The surface that this binder covers on YceD, the large ribosomal RNA subunit accumulation protein, is built from acidic helices and an acidic loop, short strands, and a patch rich in leucine and isoleucine. The binder is a 69-residue miniprotein that rests two helices against it.

Target sequence: MAREKTHDPRRLDVRAFAAAGAALSATWPQAGFERLGASLMPGAADAPADVDWSVQGEQRPVTGGTPQTWLRLTASTTVALQCQRCLQPVAEPLAVERWFRFADDEQEAERLDEELEDDVLVASRTFDLHELVEDELILALPLVPRHELCLEPLPMSAGEADEPEEAAPNPFAALAALKRQTPD

Starting binder: QKDRRSENEERFKRRIRKRLRKLRKKIFIELKKIYEKGDKGKDYEYFIELLQKYKRLLKLYLEVVRRMR

A model of the two together, with the target as the first chain:
Amino acid sequence: MAREKTHDPRRLDVRAFAAAGAALSATWPQAGFERLGASLMPGAADAPADVDWSVQGEQRPVTGGTPQTWLRLTASTTVALQCQRCLQPVAEPLAVERWFRFADDEQEAERLDEELEDDVLVASRTFDLHELVEDELILALPLVPRHELCLEPLPMSAGEADEPEEAAPNPFAALAALKRQTPD
Amino acid sequence: QKDRRSENEERFKRRIRKRLRKLRKKIFIELKKIYEKGDKGKDYEYFIELLQKYKRLLKLYLEVVRRMR
């Protein structure tokens, strides 16, 4: 079999990949994702942090037209984030599974974006899957990372959030007293 | 040399904008459900989650726009 076609995930020919129905999967170090890393809590890695990913190409036929180019991406990792309540590290699993439709140019991509629920990207013979995985992980970050129960409360500035009832005689009794909540 | 990074940021900005648009539609649908069911508190949880996701993505969008200037 010819060896002239290799699929480099950092310079992926998306149309050829989809036309071949090809698949790739690998593990990349999380440290190589610099934009993602800017959103993480530094120095909180107790275990090796890797991103597991896979991509499947798919060409979908269109009657009387050019077949559509699709990729299915999955990616998963665990990130260390700063808990927004206590400022200590919290481990958050991230998992992404999404389909992407590929357009010939930005104009077509914008048009298809209006019509499709799926994300639309511009096809390239040098498509960087690493950047796509990073984008997806950044977009998957939780809105307000928090522990279910923090051991180190931070000063509450305000909010009419539903505040818990009275303190229990546990490590959090001082926290409840400090929240300045109604006594209910 | 650095036009690759600029192209990636432009692409990322467009994708965030699309997600914001889709979230607005979901938020509208959930708001209609709340209005049609009346004042039921437990139906707000998903709606609040959508609003919080919208707020985060909008903040991210503005940060990307700011970096590109």
């Amino acid at each position: 079999m010819a060896r002239e076609k290799t699929h480099d995930p950092r310079r992926l020919d998306v149309r050829a990949f989809a036309a071949a129905g090809a698949a790739l999967s690998a593990t990349w170090p999380q440290a190589g994702f610099e934009r993602l890393g800017a959103s993480l809590m530094p120095g909180a890695a107790d275990a090796p942090a890797d991103v597991d990913w896979s991509v499947q190409g798919e060409q979908r036929p269109v009657t009387g037209g050019t077949p559509q180019t699709w990729l299915r991406l999955t990616a998963s990792t665990t990130v260390a984030l700063q808990c927004q309540r206590c400022l200590q590290p919290v481990a958050e699993p991230l998992a992404v599974e999404r389909w992407f439709r590929f357009a010939d140019d930005e104009q077509e991509a914008e048009r298809l974006d209006e019509e499709l629920e799926d994300d639309v990207l511009v096809a390239s013979r040098t498509f960087d899957l690493h950047e796509l995985v990073e984008d997806e992980l950044i977009l998957a970050l939780p809105l307000v990372p928090r522990h279910e129960l923090c051991l180190e409360p931070l000063p509450m500035s305000a909010g009419e959030a539903d505040e818990p009832e009275e303190a229990a005689p546990n490590p959090f009794a001082a926290l409840a007293a400090l929240k300045r909540q109604t006594p209910d | 040399q650095k036009d690759r990074r600029s192209e990636n940021e432009e692409r990322f900005k467009r994708r965030i904008r699309k997600r914001l648009r889709k979230l607005r539609k979901k938020i509208f649908i959930e708001l209609k459900k709340i209005y049609e069911k009346g004042d039921k508190g437990k139906d707000y949880e998903y709606f609040i989650e959508l609003l919080q996701k919208y707020k985060r993505l909008l903040k991210l969008y503005l940060e990307v726009v700011r970096r590109m200037r």

Nothing here is measured: every structure and every effect on binding is a computed prediction. Each trial mutates the best design so far and is compared with it. Mutated residues always belong to the binder.

## Trial 1: positions 12, 19 and 49

Phe12Leu and Arg19Leu in the first helix accompany Glu49Trp in the second. Phe12 rests on target Asp135, Ile138 and Leu139, Arg19 forms salt bridges with target Asp119 and Glu136, and Glu49 has no steady partner.

Should the binder carry these mutations, its predicted affinity falls. The pose shifts, leaving Leu12 on target Asp135 alone, Leu19 on Leu139 and Trp49 on Leu143. The leucines may fit less well, though no single mutation can be blamed.

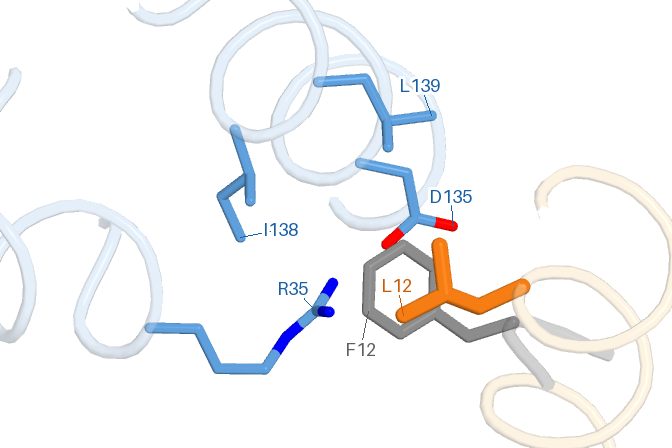
Phe12Leu near target Asp135, Ile138 and Leu139, with the old side chain gray, the new one orange and target residues blue. Throughout, dashed lines are the polar contacts of just the one model drawn; only those that persist from model to model count as bonds in the text.

## Trial 2: positions 15, 19 and 22

Arg15Tyr, Arg19Ile and Lys22Leu remove charges from the first helix. Both arginines pair with target Asp119 and Glu136, Arg15 also reaches Asp135, and Lys22 hydrogen-bonds to the backbone of target Glu117.

The computed verdict is strongly destabilizing for binding. No reliable pose emerges, so new contacts cannot be described. Placing so much uncharged bulk against an acidic surface is a plausible cause.

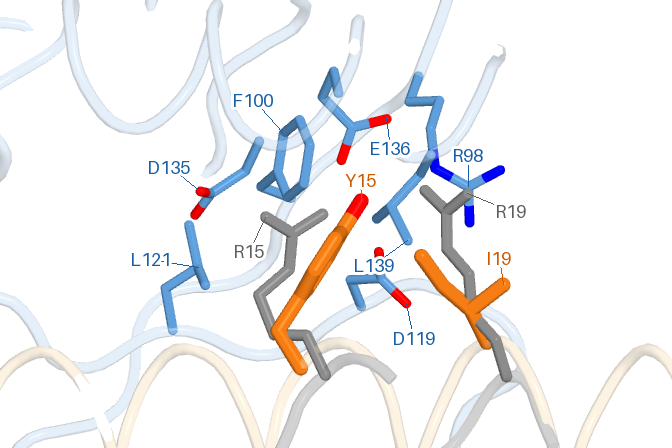
Arg15Tyr and Arg19Ile, laid onto the earlier pose, near target Asp119, Asp135 and Glu136.

## Trial 3: positions 4, 21 and 53

The mutations are Arg4Ile, Arg21Lys and Lys53Arg. Arg4 lies near the like-charged target Arg11, while Arg21 and Lys53 only graze target Glu114 and Leu143, respectively.

Applied to this binder, they yield equivalent predicted binding. None of the new residues makes a lasting contact, which suggests that these positions are peripheral in this pose.

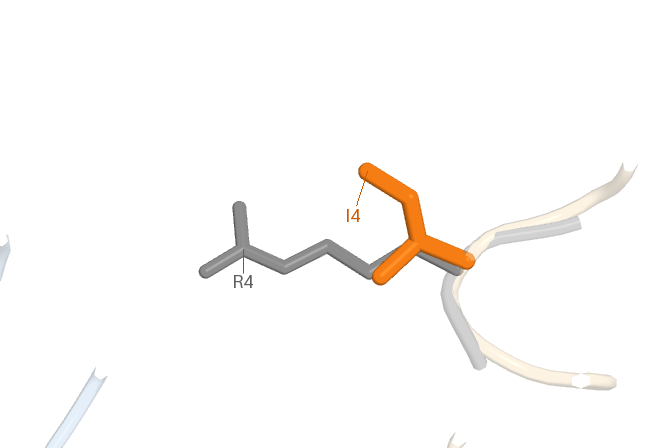
Arg4Ile, with the old binder laid onto the new pose and no target residue close enough to draw.

## Trial 4: positions 12 and 56

Phe12His is paired with Arg56Leu. Phe12 covers target Asp135, Ile138 and Leu139, while Arg56 lies on target Leu143 and hydrogen-bonds to the backbone of Ile138.

After these mutations, the binder shows a loss in predicted affinity. His12 hydrogen-bonds to target Asp135 but leaves the hydrophobic residues. Leu56 still touches target Leu143, but its side chain cannot donate a hydrogen bond. Either change could be responsible.

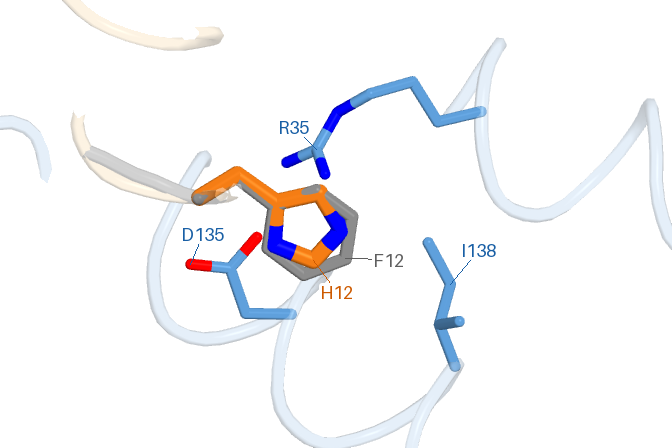
Phe12His near target Arg35, Asp135 and Ile138, with the old binder laid onto the new pose.

## Trial 5: positions 5, 11 and 21

Arg5Val, Arg11His and Arg21Val alter the first helix. Arg5 has no steady partner, binder Arg11 brushes target Phe127 and Glu131, and Arg21 brushes target Glu114.

With these mutations, affinity is expected to fall. The new residues make no steady contacts, and binder Arg15 loses its salt bridge to target Asp119. Contacts explain little here, but less positive charge may weaken attraction to the acidic target.

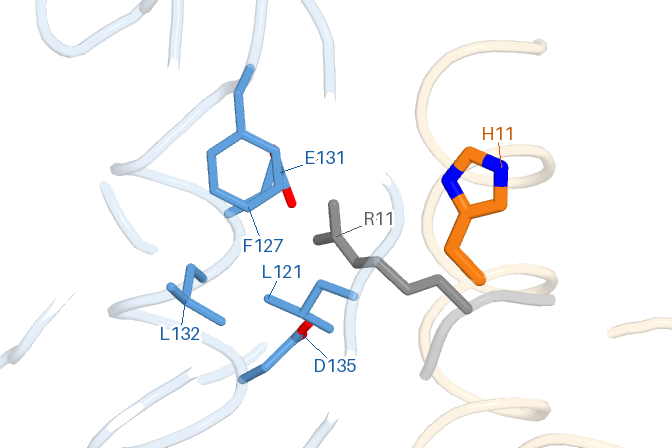
Arg11His near target Phe127, Glu131 and Asp135.

## Trial 6: positions 18 and 19

Lys18Met comes with Arg19Ala. Lys18 pairs with target Asp113 and hydrogen-bonds to the loop backbone at Leu116 and Asp118. Arg19 bridges to target Asp119 and Glu136.

The predicted verdict is neutral for binding. Met18 still lies against target Asp113, while Ala19 has no steady contact. The lost salt bridges therefore seem dispensable, and the earlier setbacks involving position 19 may owe more to the incoming side chains or accompanying mutations.

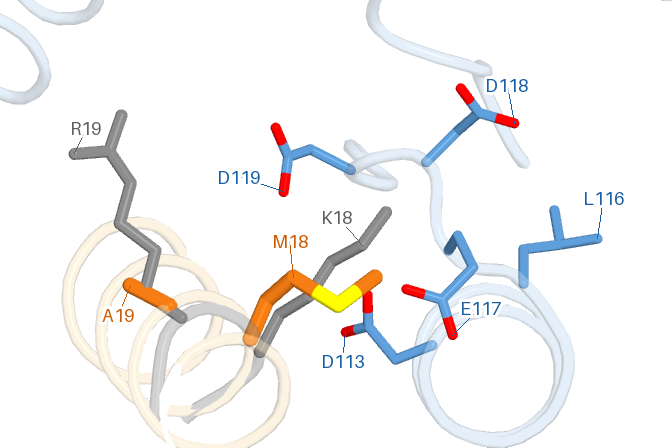
Lys18Met and Arg19Ala near target Asp113, Leu116, Asp118 and Asp119, with the old binder laid onto the new pose.

## Trial 7: positions 9, 19 and 57

This trial combines Glu9Ile, Arg19Pro and Leu57Arg. Glu9 has no regular partner, Arg19 lies on target Arg98 and Leu139 while making its salt bridges, and Leu57 skims target Leu139.

The combination yields a far looser binder in the prediction, with no trustworthy pose. Proline lacks the backbone hydrogen that a helix needs and probably distorts it. A charge beside target Leu139 may add to the damage.

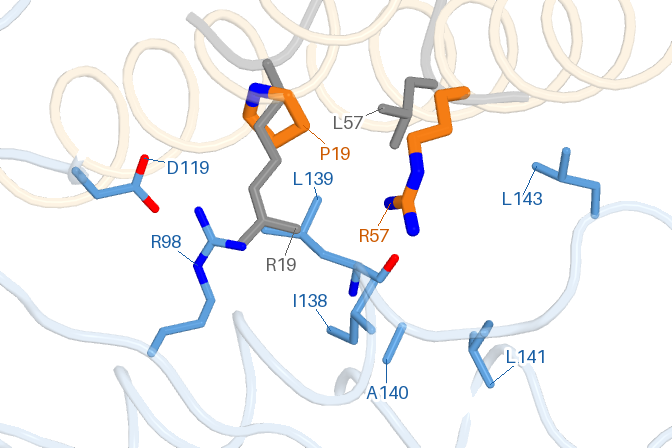
Arg19Pro and Leu57Arg, laid onto the earlier pose, near target Arg98, Asp119 and Leu139.

## Trial 8: positions 11 and 18

Arg11Glu reverses a charge that lightly touches target Phe127 and Glu131. Lys18Tyr replaces the lysine that holds target Asp113 and the adjoining loop.

After both, the binder shows parity in predicted affinity. In a shifted pose, Glu11 hydrogen-bonds to the backbone of target Val122, and Tyr18 lies along target Ala109, Glu110 and Asp113. Binder Arg17 and Arg21 now pair with target Glu110, perhaps offsetting contacts lost at Asp119, Ile138 and Leu139.

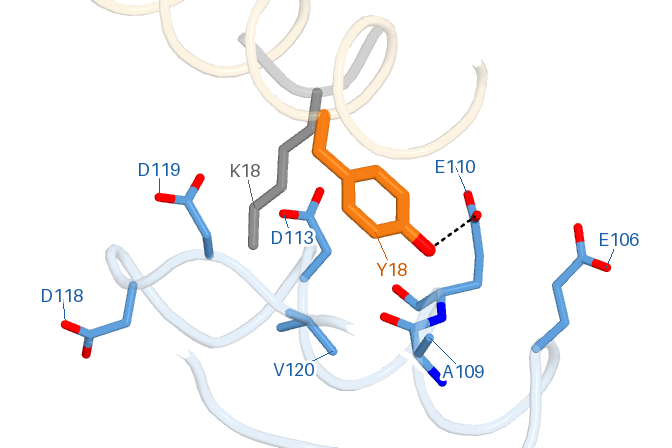
Lys18Tyr near target Ala109, Glu110 and Asp113.

## Trial 9: positions 9, 22 and 52

The mutations are Glu9Leu, Lys22Glu and Gln52Ala. Glu9 has no steady partner, Lys22 touches target Glu117 and bonds to its backbone, and Gln52 rests on target Leu143.

Should the binder carry all three, its predicted affinity rises, and this becomes the best design so far. Ala52 keeps the contact with target Leu143, but Leu9 and Glu22 have no steady partners. Elsewhere, binder Arg11 settles onto target Leu121 and Phe127. Direct contacts do not explain the gain, although leucine and alanine both favor helices and may steady the binder.

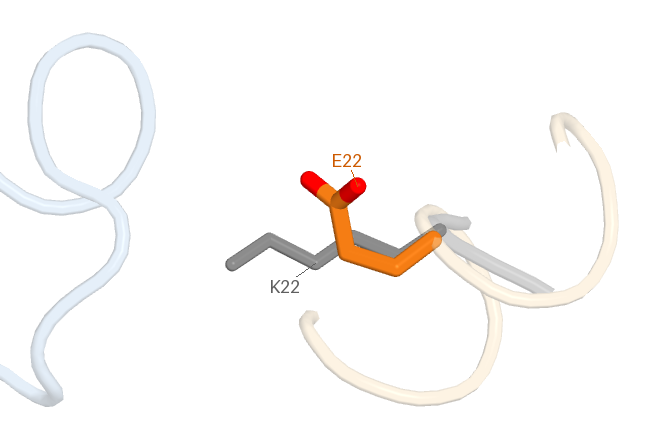
Lys22Glu, with the old binder laid onto the new pose and no target residue near enough to draw.

## Trial 10: positions 14 and 67

Arg14Val is paired with Arg67Lys. Arg14 forms salt bridges with target Glu106 and Asp113 and bonds to the backbone of Val120. Arg67 sits near the like-charged target Arg35.

The computed verdict is destabilizing for binding. Val14 only grazes target Asp113, and Lys67 has no steady contact. Losing the arginine's reach across these acidic residues is the likelier cause, though it is not tested alone.

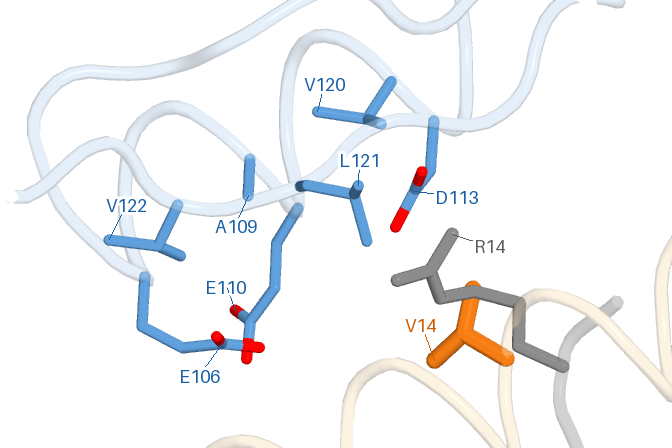
Arg14Val near target Glu106, Asp113 and Val120.

## Trial 11: positions 15 and 18

Arg15Leu comes with Lys18Arg. Arg15 pairs with target Asp119 and Glu136 and touches Phe100 and Leu121, but lies near the positive Arg98. Lys18 holds target Asp113 and the backbone from Leu116 to Asp118.

Together they yield a binder predicted to be tighter, now the best design so far. The pose shifts, and Leu15 lies against target Asp119 and Asp135. Arg18 keeps the salt bridge to target Asp113, bonds to the backbone of Asp113 and Leu116, and rests on Glu117 and Asp119. Binder Arg5 and Leu9 reach target Thr182 and Leu178, respectively. Relief of repulsion from target Arg98 and arginine's broad hydrogen-bonding group may both contribute.

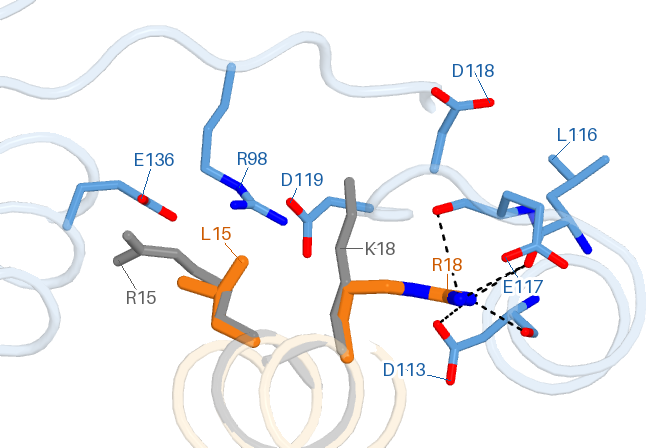
Arg15Leu and Lys18Arg near target Arg98, Asp113, Leu116 and Asp119, with the old binder laid onto the new pose.

## Trial 12: positions 11, 31 and 55

The mutations are Arg11Gln, Leu31Ala and Lys55Ala. Binder Arg11 now pairs with target Glu131 and Asp135 and touches Leu121, close to Arg35. Leu31 and Lys55 have no steady target contacts.

After these changes, predicted affinity is level with the best design so far. Gln11 stays on target Leu121 and hydrogen-bonds to Asp135, while the alanines find no partners. Removing repulsion from target Arg35 may balance the lost salt bridges.

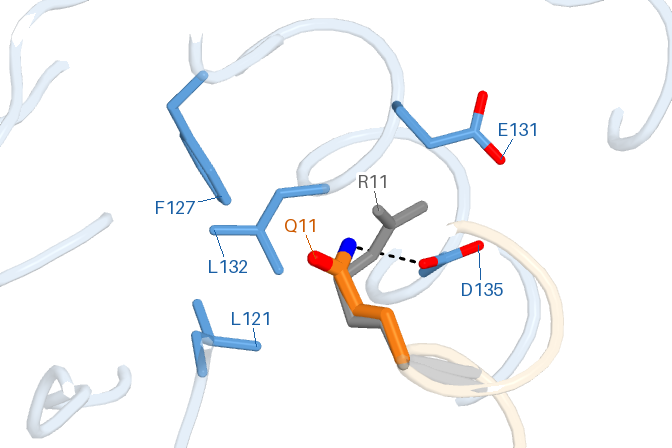
Arg11Gln near target Leu121, Glu131 and Asp135, with the old binder laid onto the new pose.

## Trial 13: positions 8, 56 and 58

Asn8His, Arg56Tyr and Leu58Met span both helices. Asn8 touches target Leu178. Arg56 lies on target Leu143 and Pro171 and bonds to the backbone of Pro142 and Pro169. Leu58 has no steady target contact.

With these mutations, affinity is expected to hold steady. His8 hydrogen-bonds to target Asp135, Met58 stays uninvolved, and Tyr56 lies against target Leu143, Pro169 and Pro171. Aromatic rings pack well on prolines, which may compensate for the missing backbone bonds.

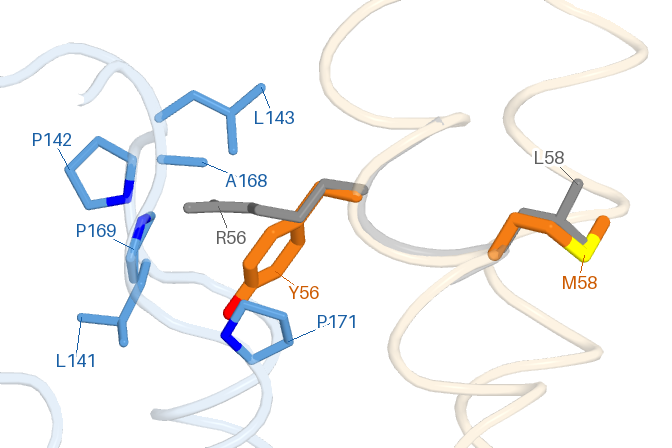
Arg56Tyr and Leu58Met near target Leu143, Pro169 and Pro171.

## Trial 14: positions 11, 14 and 21

Arg11Leu, Arg14Lys and Arg21His replace arginines along the first helix. Binder Arg11 pairs with target Glu131 and Asp135, Arg14 with Glu106 and Glu110, and Arg21 with Asp113.

The predicted verdict is destabilizing for binding. Leu11 nestles against target Leu121, Glu131 and Leu132, Lys14 keeps only the Glu106 salt bridge, and His21 hydrogen-bonds to target Glu117. Binder Arg17 also loses target Glu110. The added packing apparently cannot replace this much of the charged network.

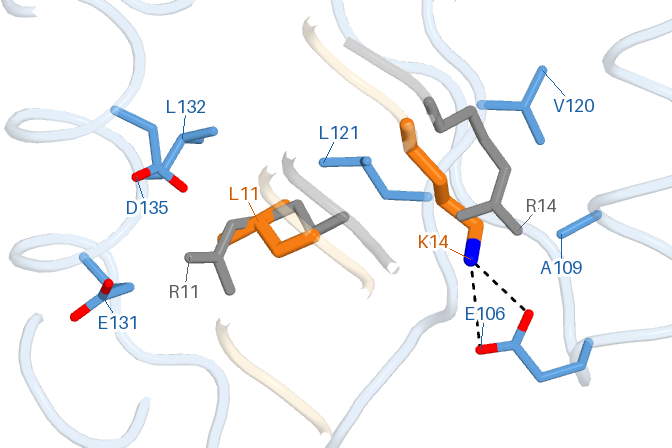
Arg14Lys and Arg11Leu near target Glu106, Leu121, Glu131 and Asp135.

## Trial 15: positions 8 and 55

Asn8His returns, this time with Lys55Ala. Asn8 rests on target Leu178, and Lys55 has no regular partner.

The pair yields a binder of equivalent predicted affinity. His8 hydrogen-bonds to target Arg35 and Asp135 and touches Glu131, while Ala55 remains unengaged. Binder Arg5 and Leu9 lose target Thr182 and Leu178, so one set of contacts seems to be traded for another.

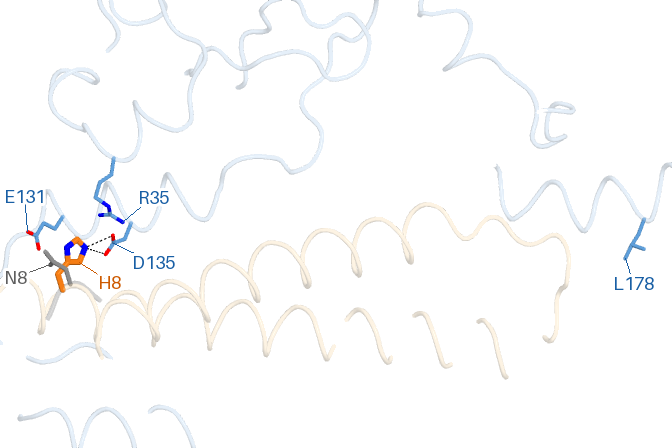
Asn8His near target Arg35, Glu131, Asp135 and Leu178.

## Trial 16: positions 8 and 19

Asn8Lys accompanies Arg19Ile. Asn8 touches target Leu178, while Arg19 lies on target Arg98 and Leu139 and pairs with Glu136.

After these mutations, the binder shows a large loss in predicted affinity. Lys8 pairs with target Glu131, Ile19 touches only Leu139, and binder Arg18 moves near the like-charged target Arg98. Since alanine was tolerated at position 19 in an earlier design, isoleucine's branched shape is a likelier culprit than lost charge, although Lys8 may contribute.

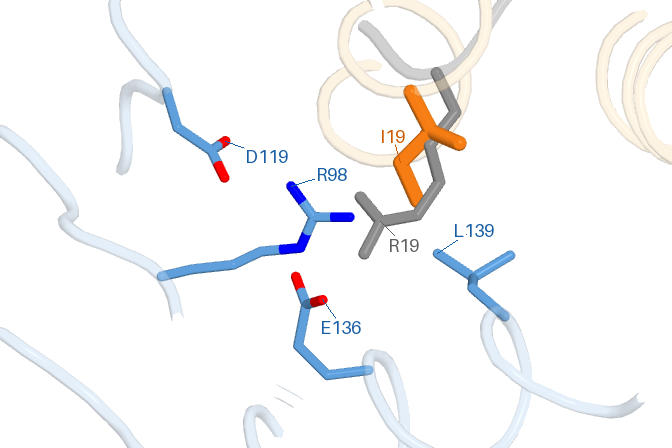
Arg19Ile near target Arg98, Asp119, Glu136 and Leu139.

## Trial 17: positions 12 and 16

Phe12Gln is paired with Ile16Val. Both original residues rest on target Leu139, and Phe12 also covers Asp135.

Should the binder carry both, its predicted affinity holds steady. Gln12 only brushes target Arg35 and Asp135, and Val16 hardly reaches Leu139. The pose shifts, giving binder Arg4 and Arg14 backbone bonds to target Thr126 and Val120, respectively, which may compensate. The phenylalanine is apparently not essential in this design.

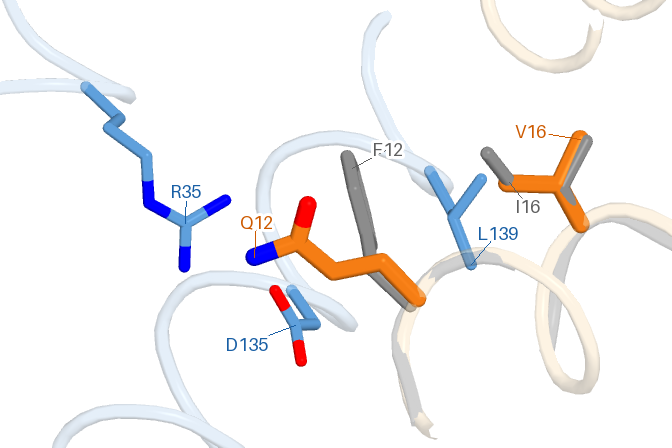
Phe12Gln and Ile16Val near target Arg35, Asp135 and Leu139, with the old binder laid onto the new pose.

## What the target wants

The best design overall comes from trial 11 and carries Glu9Leu, Arg15Leu, Lys18Arg, Lys22Glu and Gln52Ala. It is predicted to bind far better than the starting design, with a confidently modelled interface.

Final binder: QKDRRSENLERFKRLIRRRLRELRKKIFIELKKIYEKGDKGKDYEYFIELLAKYKRLLKLYLEVVRRMR

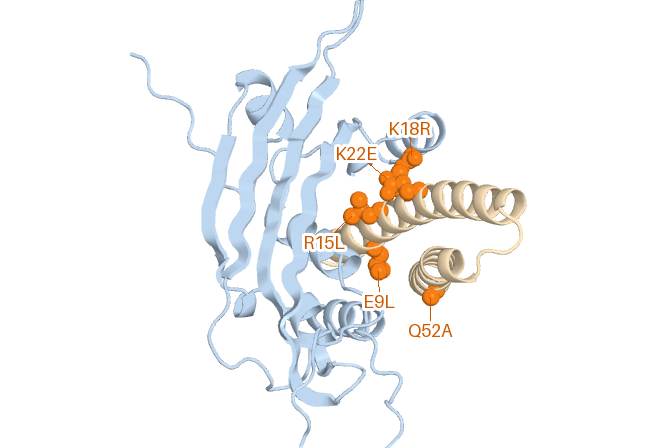
The whole final complex, with the target pale blue, the binder pale orange and side chains that differ from the start as orange spheres.

The predictions favor long, positive side chains along the binder's first helix. Lys13, Arg14, Arg17, Arg18 and Arg21 engage target Glu106, Glu110 and Asp113, and Lys25 reaches Glu117. Both variants that replace Arg14 fare worse, though each has other mutations too. Binder position 11, facing target Glu131 and Asp135, accepts arginine or glutamine. Near target Arg98, less positive charge appears welcome: the final binder has leucine at 15, and its Glu22 pairs with that arginine.

Hydrophobic packing completes the modelled interface. Binder Leu9 meets target Leu178, and Phe12 and Ile16 meet Leu139, although these last positions tolerate smaller residues. On the second helix, position 56 suits a large side chain, arginine or tyrosine, against target Leu143 and Pro171, while binder Leu60, Glu63 and Val64 cover the patch around target Phe172 and Leu175.

The predictions argue against proline or branched hydrophobic residues at binder position 19, and against stripping several arginines from the face that meets the acidic surface. Because every trial combines mutations, these preferences are inferences from the pattern of results.